The starting design was a 67-residue minibinder that set two helices and part of a β-sheet against the death effector domain (DED) of human caspase-10. All structures and binding outcomes described here were computed from modeled complexes, and none was measured.

Target sequence: SFREKLLIIDSNLGVQDVENLKFLCIGLVPNKKLEKSSSASDVFEHLLAEDLLSEEDPFFLAELLYIIRQKKLLQHLNC

Starting binder sequence: MRYRIEFEKDDAEVARILASLAESRGVRDYRIVPFEGGAYLEFYSRYEPKGASEKLRERARELRRRQ

The predicted pose of the binder on its target:
Amino acid sequence: SFREKLLIIDSNLGVQDVENLKFLCIGLVPNKKLEKSSSASDVFEHLLAEDLLSEEDPFFLAELLYIIRQKKLLQHLNC
Amino acid sequence: MRYRIEFEKDDAEVARILASLAESRGVRDYRIVPFEGGAYLEFYSRYEPKGASEKLRERARELRRRQ
Repeated sequence: SFREKLLIIDSNLGVQDVENLKFLCIGLVPNKKLEKSSSASDVFEHLLAEDLLSEEDPFFLAELLYIIRQKKLLQHLNC
Repeated sequence: MRYRIEFEKDDAEVARILASLAESRGVRDYRIVPFEGGAYLEFYSRYEPKGASEKLRERARELRRRQ
């Protein structure tokens, strides 16, 4: 499922990756929600809630992963 | 609304992955457009992520300066 793909991506991201994701989402996800986020999955849930991410439209997440130099993880959005 | 994802122009693997992703989601009007600083995949989006795109590109440039 799509949520399983997000969990796989999360499992491949480290602390610095999560901090970079949070930085990139400033102004797009409320700062209070970003401050409470400690994992990539937390960030993904906020993206889903803001309609910036869905199974039908994962392109914003694809762009985020590319920017943080995690292009190898993009394939998980395809499968 | 037109959405764009920028990537380095020599990154053919990323271009192929993004195109495949677009096709798997039924996006048929996408294009890969080369330009001086790289390439981008562009497609038509119903919702309004363009403010997100501009902010994201600004943050991406800042993040890359830190490296």

The binder's sheet and first helix surrounded target Phe59, and that helix extended to target Tyr66, Lys71 and Leu74. The second helix covered a largely hydrophobic patch that included target Phe23, Leu24, Phe60 and Ile67. Each variant was made from, and compared with, the best design so far, called the incumbent.

With L56M/Q67E, the binder was predicted to bind about as well as before. In the second helix, Met56 kept the leucine's contacts and also reached target Leu64. At the binder's C-terminus, Glu67 turned a hydrogen bond with target Arg69 into a salt bridge. Binder Leu63, however, lost contact with target Leu24. The starting design remained the incumbent.

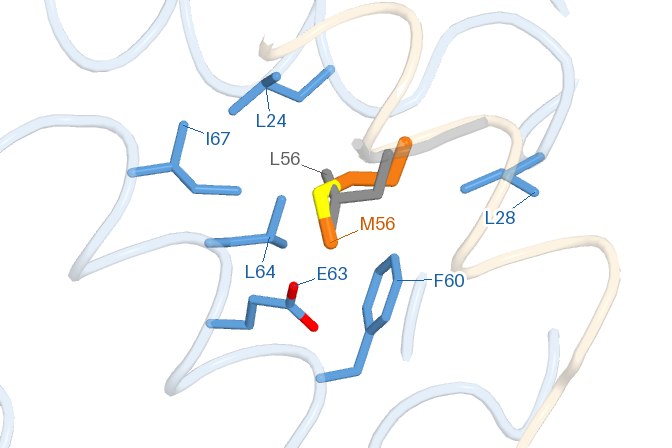
L56M is shown with the old side chain in gray, the new one in orange, and target Leu24, Leu28, Phe60, Glu63, Leu64 and Ile67 in blue. Each close-up shows one of several predicted models, with close polar atoms joined by dashes; the discussion ignores those that don't recur across predictions.

The Y3R/E13D variant was expected to bind more strongly and became the incumbent. On the first strand, binder Tyr3 had rested against target Phe59 and hydrogen-bonded to target Glu63, whereas Arg3 formed a salt bridge with target Asp57. Position 13, in the first helix, made no stable contact with either side chain. A positive charge plausibly suited this acidic stretch of the target, although neither change was tested alone.

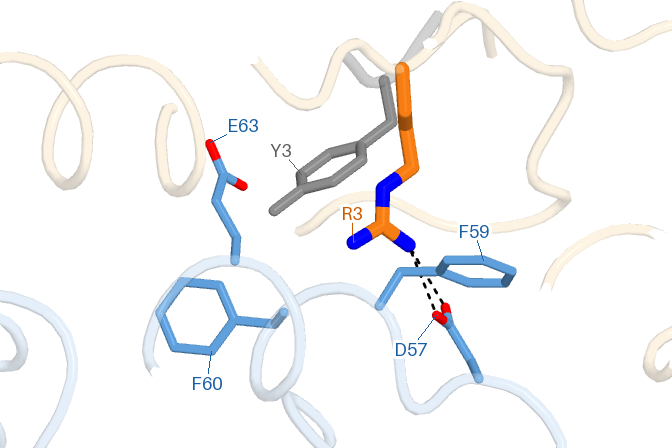
Y3R is shown with target Asp57, Phe59, Phe60 and Glu63.

Placing D11W/S53Y on the binder sent predicted binding sharply down. Binder Asp11, in a loop, had formed a hydrogen bond with target Tyr66 and a salt bridge with target Lys71, and tryptophan kept neither. In the second helix, Tyr53 met target Phe60, where serine had only grazed target Glu63. The lost polar contacts may have outweighed the added packing.

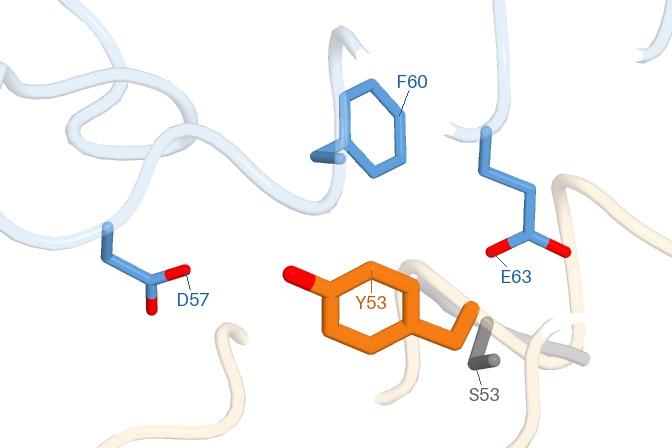
S53Y is shown with target Asp57, Phe60 and Glu63.

The computed effect of D13Q/K55S was unfavorable for binding. In the second helix, binder Lys55 had hydrogen-bonded to the backbone of target Gly27 and lain against target Leu28. Ser55 only brushed target Ile26, and binder Gln13 scarcely reached target Gln75. Serine was perhaps too short to replace lysine, though the charge removed at position 13 could also have mattered.

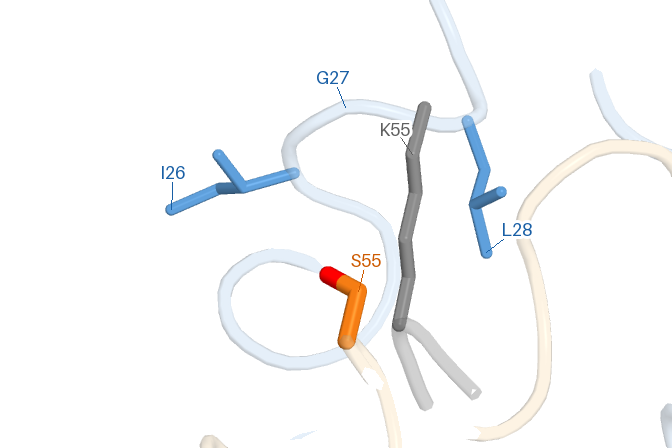
K55S is shown beside target Ile26, Gly27 and Leu28.

E8I was predicted to impair binding severely. This binder loop position kept its backbone hydrogen bond to target Tyr66. Farther away, binder Leu21 and Lys55 lost packing with target Asn78 and Leu28, respectively, while other contacts formed. The local contacts did not explain so large a drop, although a β-branched side chain may have fitted the loop poorly.

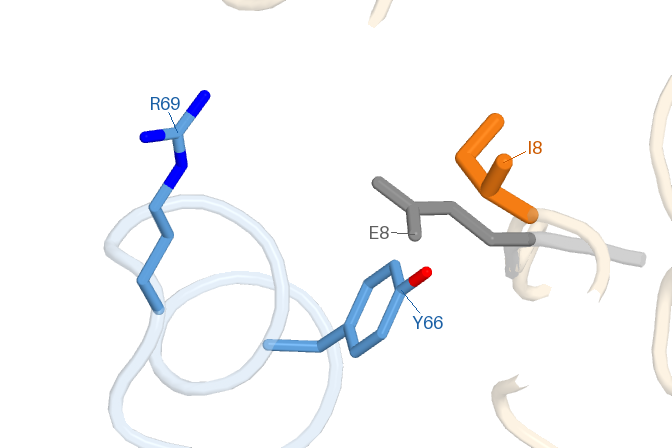
E8I is shown with target Tyr66 and Arg69.

The F7I form of the binder gripped the target more tightly in the model and was carried forward. On the first strand, Phe7 had packed against target Tyr66, which the smaller Ile7 hardly touched. Neighboring binder Glu8 now packed against that ring, so reducing the bulk may have let the loop settle more favorably.

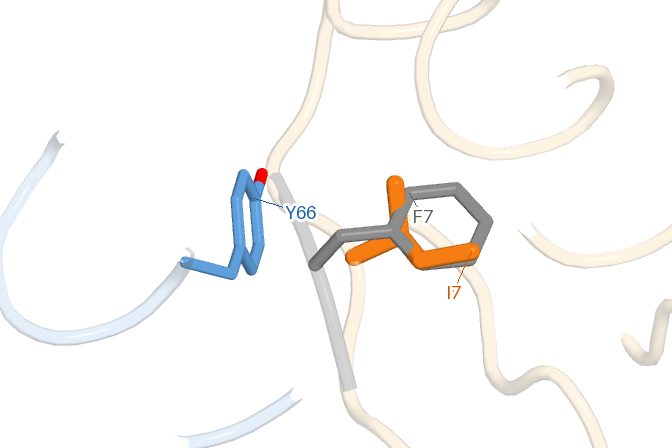
F7I is shown next to target Tyr66.

As for A39Y/S53Y, predicted binding ended up about where it had been, and the incumbent was kept. Binder position 39, on the third strand, had no stable target contact before or after. Tyr53 again reached target Phe60, with no net benefit. Its tolerance here suggested that D11W had caused the earlier large loss, though the backgrounds differed.

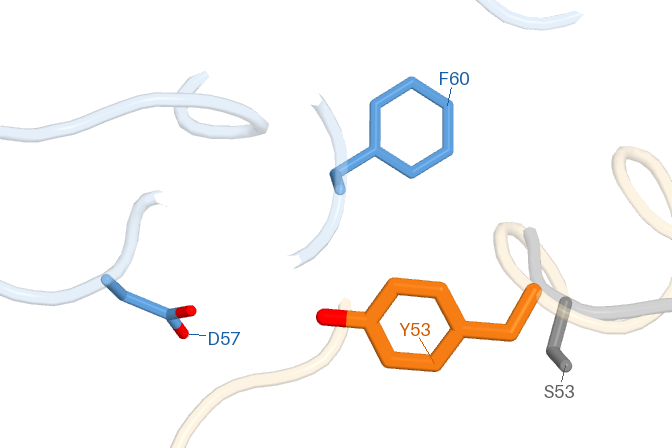
S53Y is shown with target Asp57 and Phe60.

The L21M/R59A variant was expected to bind on par with the incumbent. In the first helix, Met21 preserved packing with target Pro58, Phe59, Leu77 and Asn78 but lost the backbone hydrogen bond to Asn78. In the second, Ala59 still touched target Leu24 but gave up the arginine's contacts with target Phe23 and Ile26. Gains elsewhere, such as binder Val14 meeting target Leu74, may have compensated. Neither change was retained.

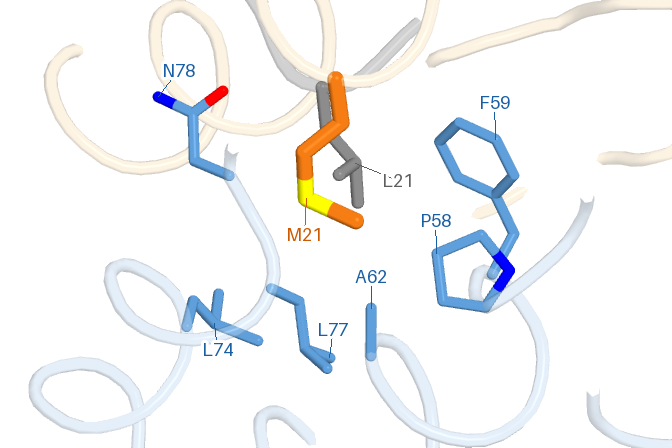
L21M is shown among target Pro58, Phe59, Ala62, Leu74, Leu77 and Asn78.

E8W on the binder left computed binding flat and was not adopted. In this incumbent, binder Glu8 formed a salt bridge with target Arg69 as well as contacting target Tyr66. Tryptophan kept the backbone hydrogen bond and spread across target Tyr66, Ile67 and Arg69, apparently trading the charge pair for packing of similar value.

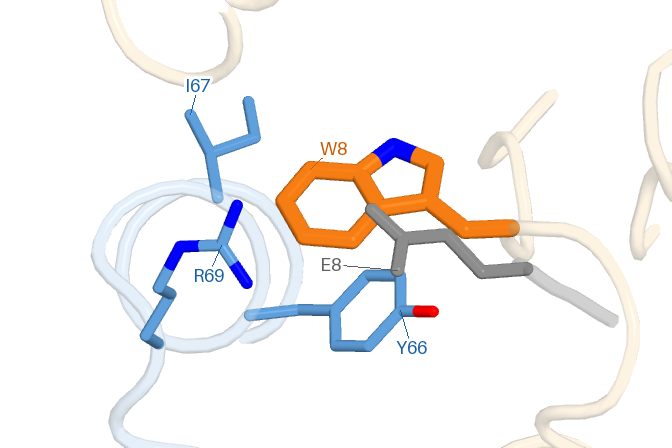
E8W is shown with target Tyr66, Ile67 and Arg69.

For S24H, the modeled effect on binding was unfavorable. Ser24, in the binder's first helix, had made only glancing contact with target Asn78, and histidine formed a hydrogen bond to it. However, binder Leu21 lost its packing against that asparagine, and binder Arg25 its packing against target Glu56. The larger side chain may have gained its bond by disturbing its neighbors.

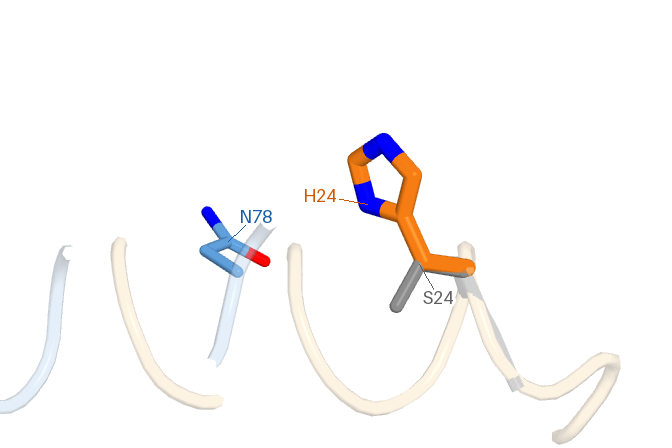
S24H is shown beside target Asn78.

D13W/R25F, both in the first helix, greatly impaired predicted binding. Binder Asp13 by now formed a salt bridge with target Lys71, which Trp13 merely leaned on. Binder Arg25 had hydrogen-bonded to the backbones of target Glu55 and Leu77 while lying along target Glu56, Pro58 and Phe59. Phenylalanine, whose ring cannot donate those bonds, kept only the packing with Glu56 and Pro58. Lost polar contacts at either position could have contributed.

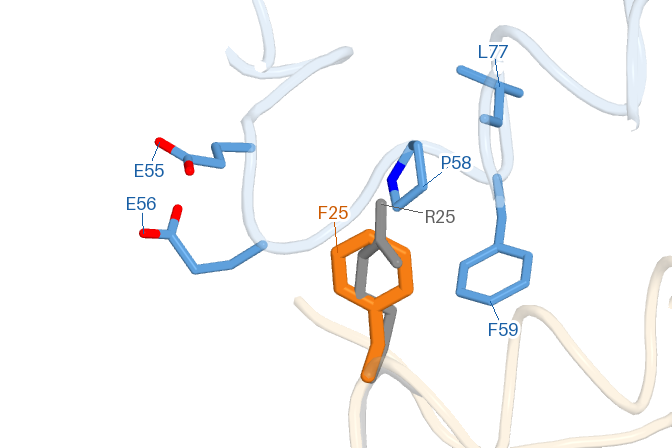
R25F is shown with target Glu55, Glu56, Pro58, Phe59 and Leu77.

The R59L/L63M form was modeled to hold the target about as tightly as the incumbent, which stayed in place. In the second helix, Leu59 retained contact with target Phe23 and Leu24 but not Ile26, and Met63 matched the leucine's contacts with target Asn20, Phe23 and Leu24. This patch seemed to accept various aliphatic side chains without needing a charge.

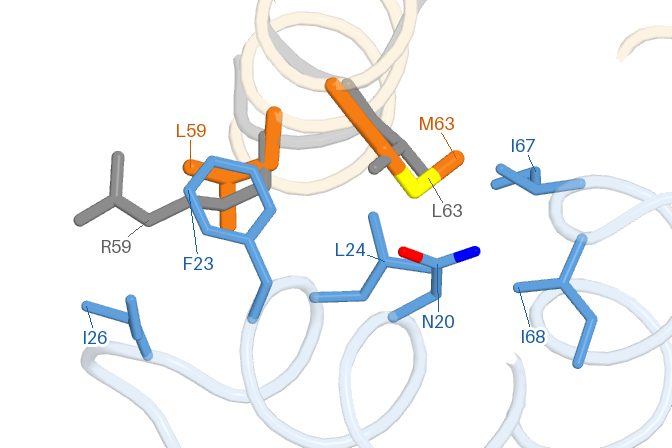
R59L and L63M are shown with target Asn20, Phe23, Leu24, Ile26, Ile67 and Ile68.

With A22L, the binder ended up with much the same predicted affinity, and alanine was kept. Both residues packed against target Phe59 from the first helix. With leucine present, binder Ile5 lost contact with that ring and binder Glu8 lost its salt bridge, suggesting that extra bulk merely rearranged the interface.

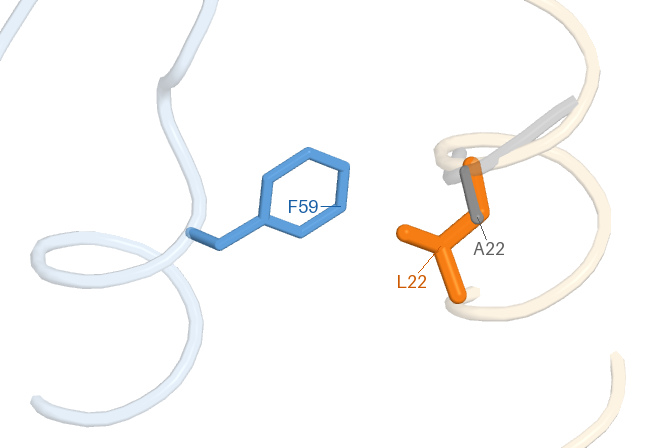
A22L is shown against target Phe59.

The E8Y variant was expected to roughly match the incumbent in binding and was set aside. Like tryptophan, tyrosine in this loop kept the backbone hydrogen bond and packing with target Tyr66 while giving up the salt bridge to target Arg69. That bridge therefore appeared dispensable, although new salt bridges from binder Arg46 to target Asp51 and Glu56 may have helped here.

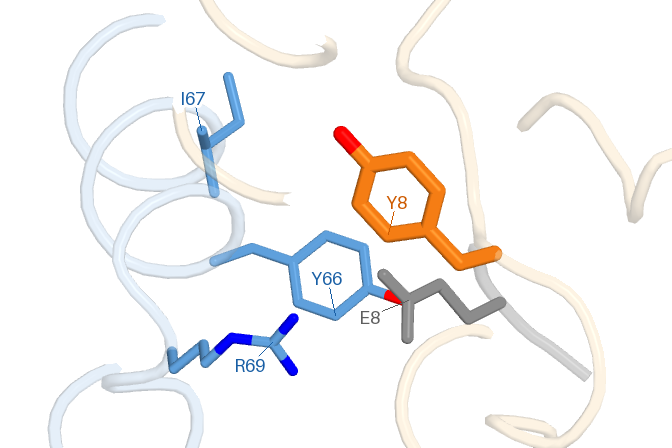
E8Y is shown with target Tyr66, Ile67 and Arg69.

R25S/K55F on the binder brought computed binding down. Ser25 touched only target Phe59 and lacked the arginine's hydrogen bonds. Phe55 lay across target Ile26, Gly27 and Leu28 but lost the lysine's bond to the Gly27 backbone. As in the earlier variants at these positions, long hydrogen-bond donors appeared hard to replace, although their separate contributions were unresolved.

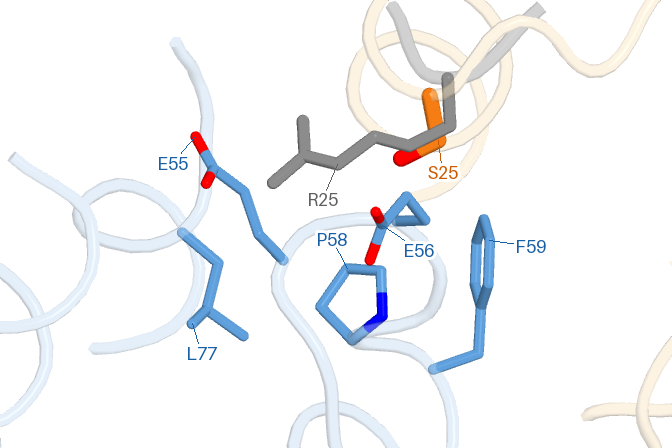
R25S is shown with target Glu55, Glu56, Pro58, Phe59 and Leu77.

The predicted effect of S20G/R59K was slightly favorable for binding, and this variant became the incumbent. In the first helix, Gly20 gave up the serine's hydrogen bond to target Asn78 and barely reached it. In the second, Lys59 kept the arginine's packing with target Phe23, Leu24 and Ile26. These contacts did not account for the small gain.

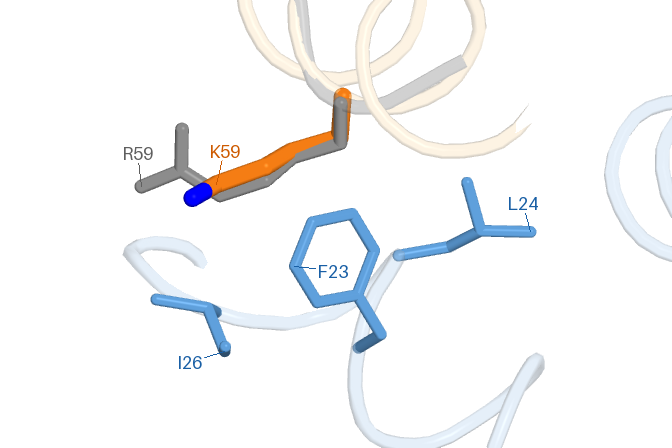
R59K is shown with target Phe23, Leu24 and Ile26.

The best design overall carried Y3R/F7I/E13D/S20G/R59K. It was predicted to bind far better than the starting design, and its interface was modeled with confidence.

Final binder sequence: MRRRIEIEKDDADVARILAGLAESRGVRDYRIVPFEGGAYLEFYSRYEPKGASEKLREKARELRRRQ

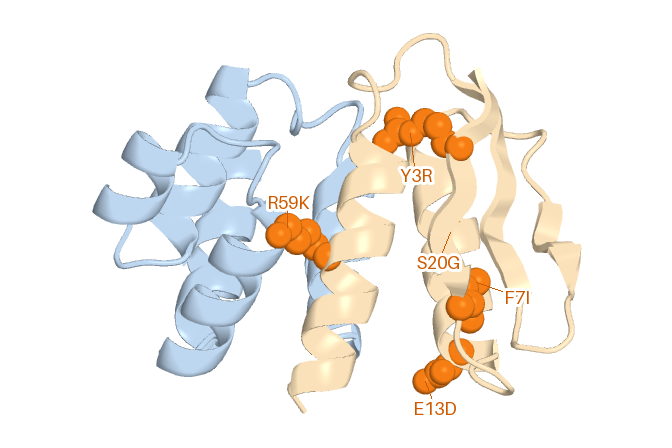
The final complex is shown with the target in pale blue, the binder in pale orange, and side chains that differ from the start as orange spheres.

Taken together, the predictions favored hydrophobic packing bordered by well-placed polar groups. Binder Ile5, Leu21, Ala22 and Phe43 enclosed target Phe59, while binder Leu56, Ala60, Leu63 and the aliphatic stem of Lys59 covered the patch around target Phe23, Leu24 and Ile67. Variants with other aliphatic residues in these regions were tolerated but brought no gain. Beside target Tyr66, isoleucine was preferred to phenylalanine at binder position 7, the only improvement traced to a single change.

At the border, the models favored arginine at binder position 3 facing target Asp57, aspartates at 11 and 13 facing target Lys71, and the long donors Arg25 and Lys55 reaching the target backbone, all inferences from paired changes. They disfavored variants that traded these contacts for aromatic bulk or a short serine. They also argued against histidine at binder position 24 and isoleucine at position 8, where glutamate, tryptophan and tyrosine were all acceptable.